# A minibinder at the surface of GTP cyclohydrolase I

The target was a bacterial GTP cyclohydrolase I.

Target sequence: MVPFFSLCEHHLLPFFGTATIGYVPAGRIVGLSKIPRLVHHFVRGLQNQERLAQQVAKCLSELLKPKGVGVILHARHLCMEMRGVQIAGTVTTTSALRGVFLEDPRCRREFLDFDAKNGA

Starting binder: QDYDEIPMLLYFLDKDGWITPRYRSKGKPMTEDEFYKLLANGDEELYEKLKNNELEIEPMYSEGNIMTMKPKFKQ

The predicted pose of the binder on its target:
């Protein structure tokens, strides 16, 4: 079990949360275990949440050549809570959408709805 | 309609590392098997490769070690 967890490059404090990832296949499909492996590859160093979303989306685009890729990250940042910027529980959201998830409003809405329902 | 025929493979990774895979087309969910049949479109060889997970790409690690590879699934 490997949760979504990384260290903020600016403050060296953790950020962690959930990830919603999707793609529209166009000849290649990965097994279920590859998605969390890909995410965990990029979280292993100092990171920026926006860059992390983009790196995952780019990697999927290059490896799978899909018609579209979507990545949404929701994370709490301990640096924001510990440095007095906001009350505990603040969640920062970043996204990276490519292809039909960016260009087709119905595909984008379905992906965003899936995220809003926590994968339901 | 083009949207109604766009198959999607969606994943939700929760805070505990649980993975919730979902297969969808035409704005509605479908089973994994139905999804593979849709993608294969009558190509039995492709369907068998999808069903047997033979289209996996290489491991994602980059620095010499393979991480433990068995995430939790909510099924």
């Amino acid at each position: 079990m490997v949760p979504f967890f990384s260290l903020c490059e600016h403050h060296l404090l953790p950020f962690f949360g959930t990830a919603t990832i999707g793609y529209v296949p166009a000849g290649r499909i990965v097994g279920l275990s590859k998605i969390p492996r890909l995410v965990h590859h990029f979280v292993r160093g100092l990171q920026n949440q926006e860059r992390l979303a983009q790196q995952v989306a780019k990697c999927l685009s290059e490896l799978l050549k899909p018609k579209g890729v979507g990545v949404i990250l929701h994370a709490r940042h301990l640096c924001m809570e510990m440095r007095g910027v906001q009350i505990a529980g603040t969640v920062t959201t970043t996204s990276a959408l490519r292809g039909v998830f960016l260009e087709d409003p119905r595909c984008r809405r379905e992906f965003l709805d899936f995220d809003a329902k926590n994968g339901a | 309609q083009d949207y109604d025929e766009i198959p999607m493979l969606l994943y939700f990774l929760d805070k505990d590392g649980w993975i919730t895979p979902r297969y969808r087309s035409k704005g509605k969910p479908m089973t994994e098997d139905e999804f593979y049949k849709l993608l294969a479109n009558g190509d039995e060889e492709l369907y068998e490769k999808l069903k047997n997970n033979e289209l996996e790409i290489e491991p994602m690690y980059s620095e010499g070690n393979i991480m433990t590879m068995k995430p939790k699934f909510k099924q």

All structures were computed rather than measured, as was every judgment of whether a swap strengthened, weakened or preserved binding.

## The first and fourth strands

The first variant was Y3H/L10V/I57W/M67E. Binder Y3 had rested on target R106, C107 and E110, and L10 on target F111 and F114; I57 had met target L63, while M67 only grazed target R44. With these swaps, affinity was predicted to fall below that of the starting design. No reliable complex emerged. Smaller side chains at 3 and 10 may have covered the target's helical face less well, but no single swap could be blamed.

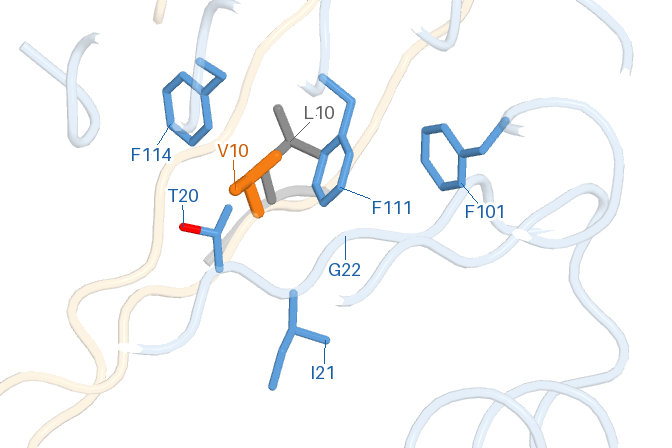
L10V near target F111 and F114, with the old side chain gray, the new one orange and target residues blue. Throughout, dashed lines are the polar contacts of just the one model drawn; some don't hold up in repeat predictions, and the text doesn't count them.

The starting design next received F12K/P71L. Binder F12, in the first strand, had lain against target T18, F114, N118 and G119; P71, in the fourth, had no lasting contact. The computed verdict was beneficial, and this variant became the incumbent. K12 hydrogen-bonded to the backbone of target F114, D115 and K117, while L71 settled against target R28 and L63. Lysine plausibly suited the end of this target helix, where exposed carbonyls can accept hydrogen bonds, although leucine's new packing could equally have helped.

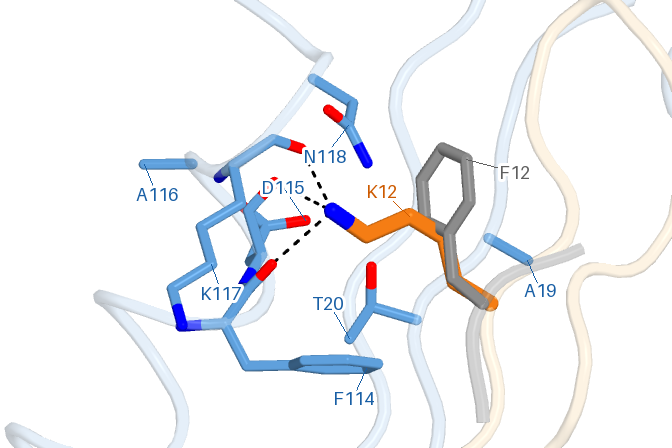
F12K beside target F114, D115, K117 and N118.

In K15S/M67I, binder K15 had skimmed target M1, V2, P3 and T18, and M67 had come to lie on target H41 and F42. One would have expected this variant to bind more weakly than the incumbent. Its placement was uncertain, and the contacts offered no clear explanation.

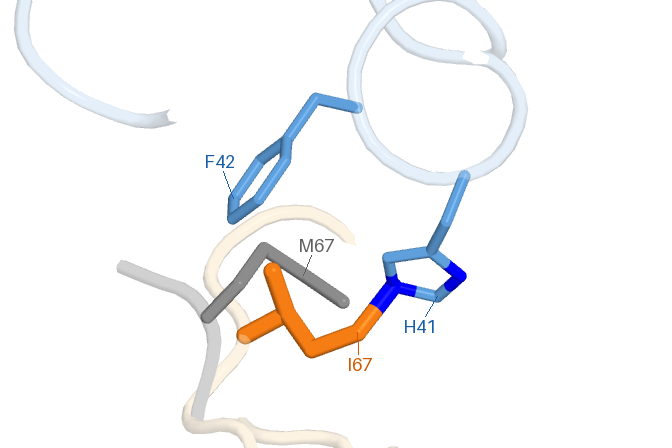
M67I beside target H41 and F42.

L10H/G27V replaced the binder leucine on target F111 and F114, along with a loop glycine at the fringe of target E110. Its predicted affinity dropped sharply, and no dependable pose was found. A polar imidazole was probably a poor partner for the phenylalanines, though valine might also have strained a loop that relied on glycine's flexibility.

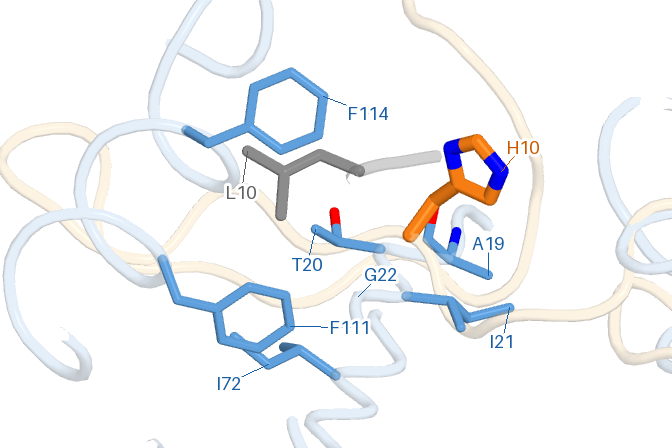
L10H near target F111 and F114, with the variant laid onto the earlier design's pose.

I6M/L71M put methionine in place of binder I6, which touched target V24 and C107, and L71, which touched target R28 and L63. The modelled effect was detrimental, with the binder's position unresolved. Both sites stayed hydrophobic, so the cost may have come from shape or from methionine's greater flexibility.

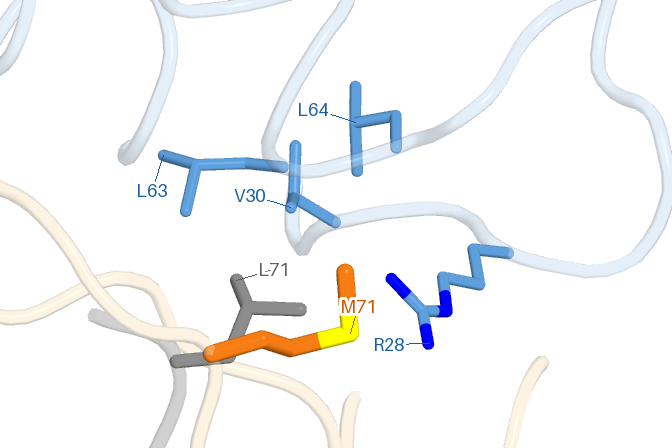
L71M near target R28, V30, L63 and L64.

## Along the paired strand

L10A/K70L again changed the binder's contact with target F111 and F114, together with a fourth-strand lysine that brushed target L63. This variant was expected to bind far more weakly than the incumbent, and it yielded no trustworthy complex. Alanine presumably could not fill the space leucine had occupied, although the effect of K70L was not separated.

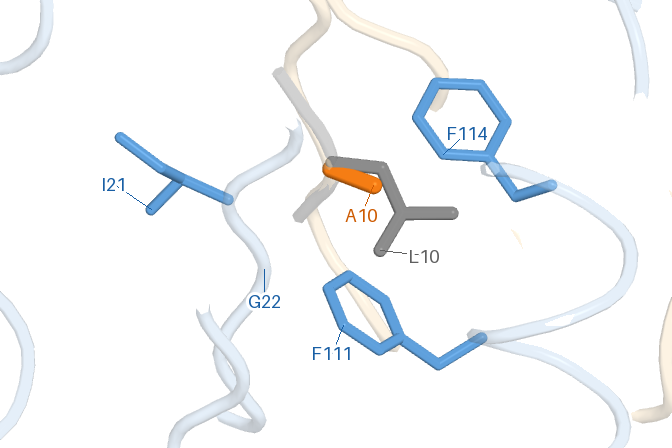
L10A beside target I21, G22, F111 and F114.

In M8Y/G17A, binder M8 had nestled among target F101, C107 and E110, while binder G17, in the second strand, scarcely reached target M1. Carrying both swaps, the binder was predicted to lose much of its affinity. It could not be placed with confidence. A rigid ring may not have fitted where methionine could bend, or alanine may have disturbed the nearby turn.

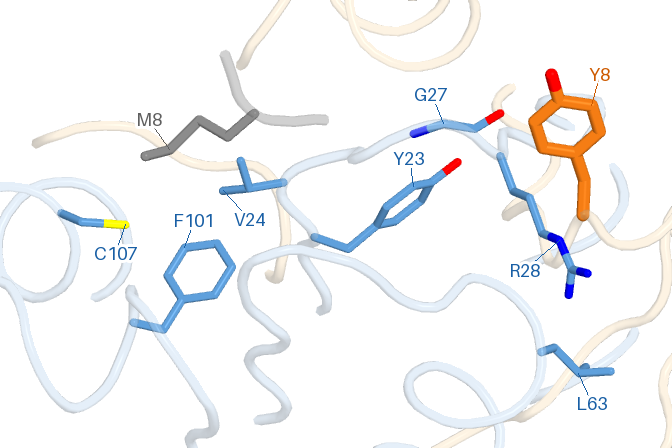
M8Y near target V24, F101 and C107, with the variant laid onto the earlier design's pose.

Y3W/Y11V exchanged two binder tyrosines. Y3 had leaned on target R106 and hydrogen-bonded to E110; Y11 had paired its backbone with target I21 and covered L32, I35 and P36. The computed verdict was strongly detrimental, with no settled pose. Tryptophan lacked the tyrosine hydroxyl, and valine was probably too short to span the hydrophobic patch; either loss could have mattered.

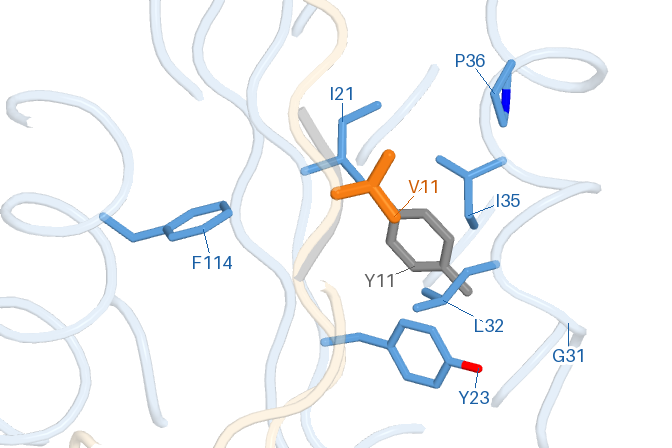
Y11V near target I21, L32, I35 and P36.

K12Q/D14E altered the binder lysine that bonded to the backbone of target F114, D115 and K117, and an aspartate lying lightly against target P3, T18 and N118. One would have expected much weaker binding than the incumbent's. The model gave no reliable arrangement. Glutamine could still donate hydrogen bonds, which suggested a role for lysine's charge or reach, unless the longer acid at 14 was responsible.

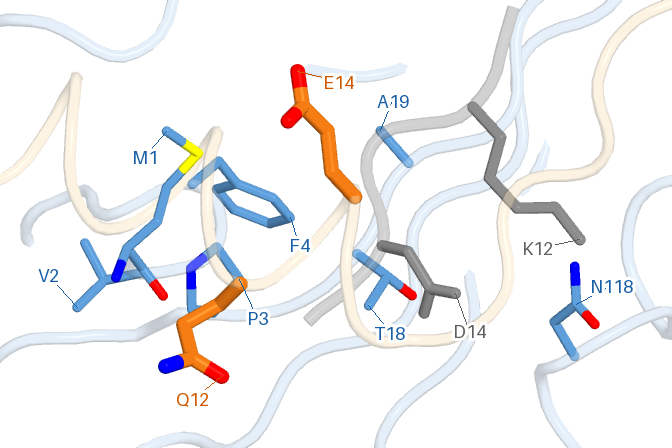
K12Q/D14E near target P3, T18 and N118, with the variant laid onto the earlier design's pose.

## The flanking contacts

L50V/M67S shortened binder L50, on the second helix against target I29, and M67, which lay on target H41 and F42. Affinity was predicted to hold about steady, and the incumbent stayed. V50 still met target I29, S67 made no persistent contact, and binder L55 picked up target V30. The methionine's packing thus appeared dispensable, making its loss alone an unlikely explanation for the earlier results with M67E and M67I.

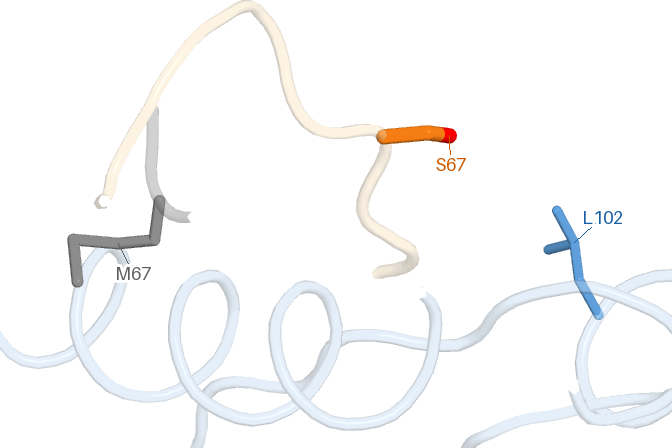
M67S with target L102, the old binder laid onto the new pose.

In R24M/N53T, binder R24, on the second strand, had formed a salt bridge with target E110, and N53, in a loop, had hydrogen-bonded to the backbone of target G31. The modelled verdict was detrimental, and the docking was left in doubt. Methionine could not replace the charge pair, and threonine may have been too short for the hydrogen bond.

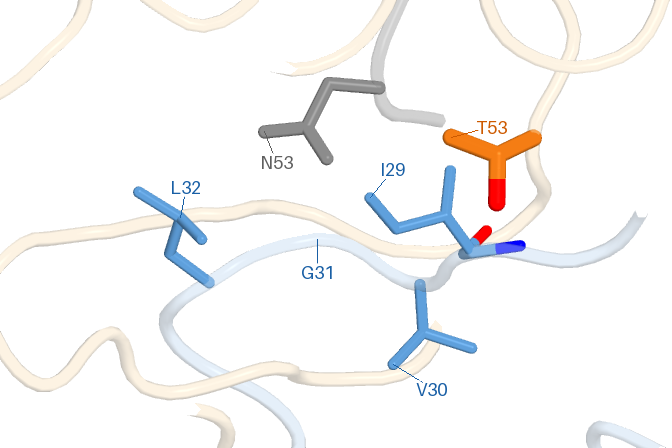
N53T near target I29, V30, G31 and L32, with the variant laid onto the earlier design's pose.

## Around the hairpin

K15S/P21V changed binder K15, loosely associated with target M1, V2, P3 and T18, and P21, which sat on target L32 from the second strand. This variant was expected to bind far more tightly, and it became the incumbent. S15 only grazed target M1 and T18, and V21 kept the L32 contact, but the pose shifted. Binder Y3 gained a hydrogen bond to the backbone of target R106, and binder P7 and M8 reached target P25 and V24, respectively. Binder Y11 left target P36, and K12 loosened its hold on target F114 and D115.

Since K15S had earlier accompanied a predicted loss, P21V was the likelier contributor, though it was never tested alone. Valine favors strands and supplies the backbone NH that proline lacks, so it may have steadied the binder's sheet.

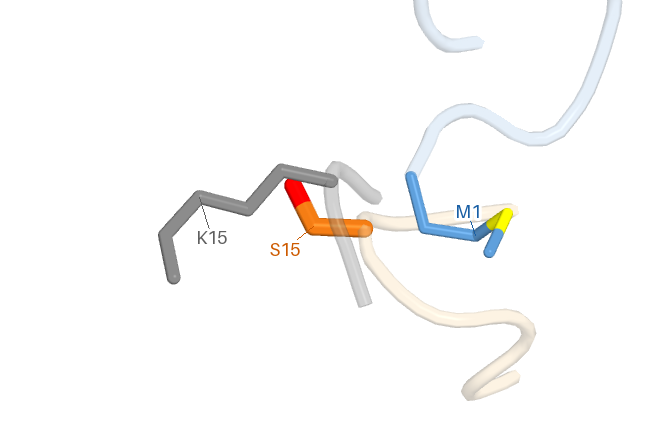
K15S beside target M1.

D16E/E45D lengthened a binder acid in the turn, just within reach of target M1, and shortened one on the second helix that had no regular partner. With this pair, predicted affinity stayed about level, so neither swap was kept. E16 still only skimmed target M1 and D45 remained unengaged, as might be expected of conservative swaps at the periphery.

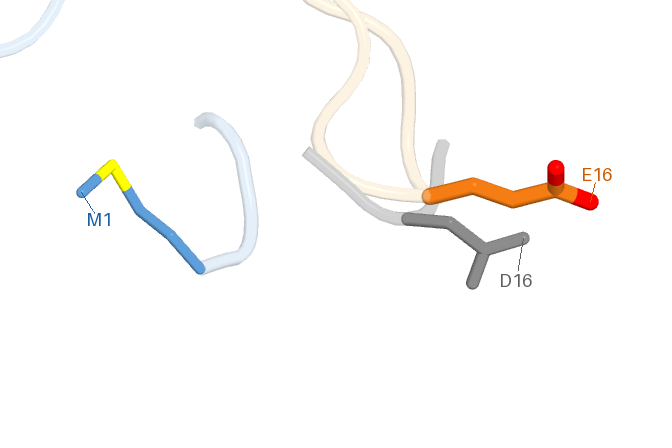
D16E beside target M1.

L10V/L13Y/R22Y/F73Y touched three binder strands. L10 had lain on target F111 and F114; L13 among target P3, A19, I35, P36 and V39; R22 on target F114, near the like charge of K117; and F73 on target L32 and S33. The computed effect was detrimental. V10 kept both phenylalanines and added target G22, while Y22 hydrogen-bonded to target E110. Y13 retained its backbone pairing and bonded to the backbone of target L32, but lost side-chain packing on A19 and V39. Y73 largely withdrew from its partners. The new hydrogen bonds apparently did not repay the poorer hydrophobic fit.

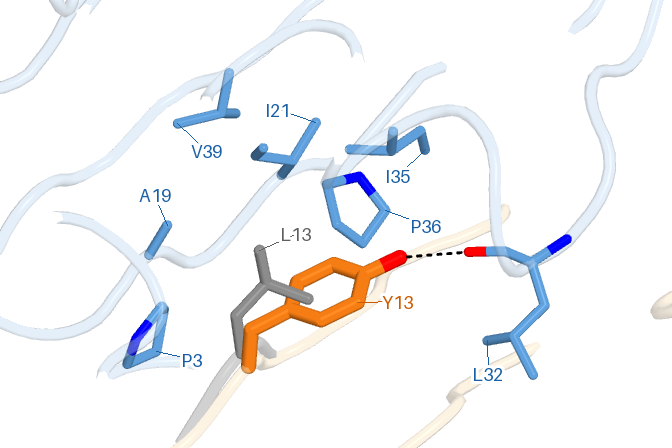
L13Y among target P3, A19, L32, I35, P36 and V39.

In D14N/S15Y/D16E/M60I, binder D14 had brushed target P3 and T18, S15 target M1 and T18, and D16 target M1; M60 had no stable contact. One would have expected tighter binding from this variant, which became the incumbent. Y15 spread over target V2, P3, G17 and T18, and E16 formed a backbone hydrogen bond with target M1. Binder K12 gained a hydrogen bond to target T20 and a salt bridge with D115. N14 remained marginal, and I60 stayed clear of the target.

The tyrosine ring plausibly covered surface that serine had left bare. D16E had shown no benefit in its earlier pairing, but the shares of the four swaps remained unresolved.

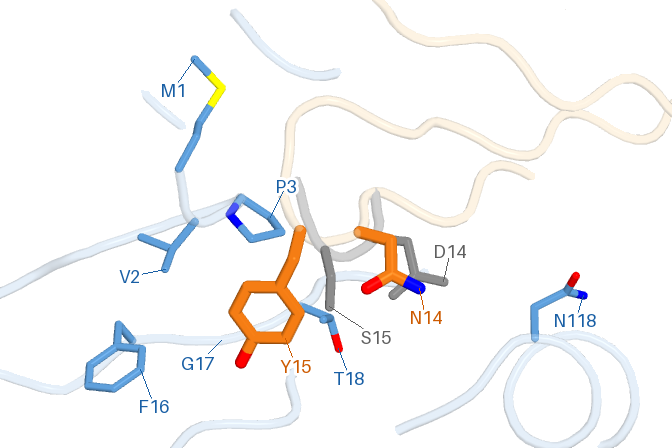
S15Y/D14N near target V2, P3, G17, T18 and N118.

## The middle of the first strand

L9V/L10I/K12T/L39N put three β-branched residues in the binder's first strand and an asparagine in its first helix. L9 had paired with target Y23 and touched I29; L10 had rested on target F111 and F114; K12 had engaged target T20, F114, D115 and N118; and L39 had bonded through its backbone to target L32. Affinity was predicted to fall steeply. The backbone bonds at 9 and 39 survived, as did the phenylalanine contacts at 10. However, V9 lost target I29, and T12, though still meeting target T20 and N118, lost F114 and the D115 salt bridge. Binder L13 also slipped off target P3 and A19. Strand pairing alone seemed insufficient without side chains long enough to reach the surrounding surface.

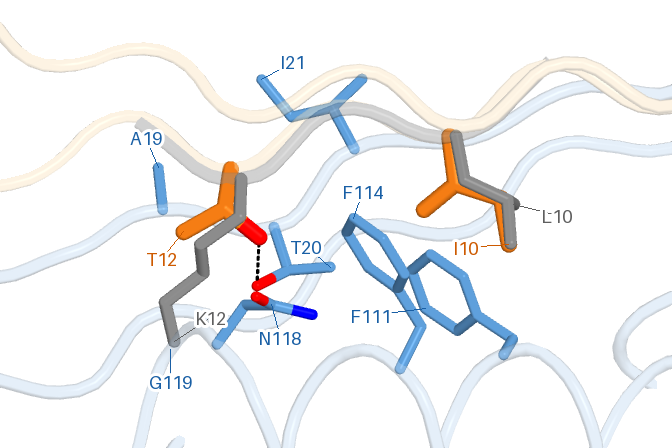
K12T/L10I near target T20, F111, F114 and N118.

## The interface as a whole

The best design came from the D14N/S15Y/D16E/M60I variant and also retained F12K, P21V and P71L. Its interface was modelled with confidence, and it was predicted to bind far better than the starting design.

Final binder: QDYDEIPMLLYKLNYEGWITVRYRSKGKPMTEDEFYKLLANGDEELYEKLKNNELEIEPIYSEGNIMTMKLKFKQ

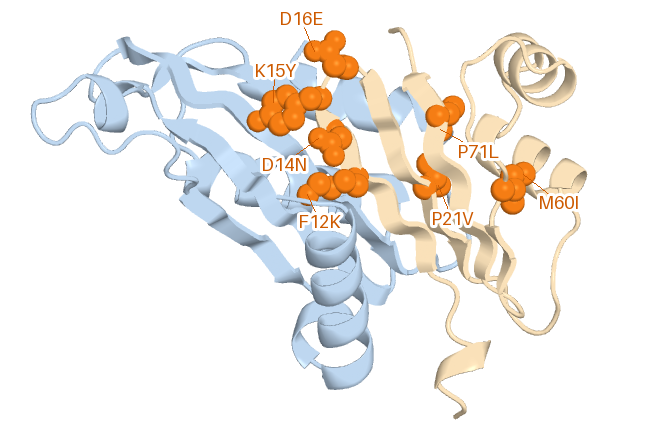
The final complex, with the target pale blue, the binder pale orange and side chains that differ from the start as orange spheres.

The predictions favored a binder strand that paired L9, Y11 and L13 with the backbone of target Y23, I21 and A19. Its side chains supplied the fit: flexible M8 by target F101 and C107, L10 on target F111 and F114, and Y11 and L13 over the patch around target I35. Long, positive side chains at binder 12 and 24 suited target D115 and E110, respectively. Tyrosines at 3 and 15 covered the ends of the site, near target R106 and P3, and valine at 21 probably supported the sheet.

Although swaps were always tested in groups, the predictions argued against replacing binder L10, shrinking L9 or Y11, placing tyrosine at 8 or 13, or removing the charge at 12 or 24. Conservative swaps at binder 45 and 50 appeared to be tolerated.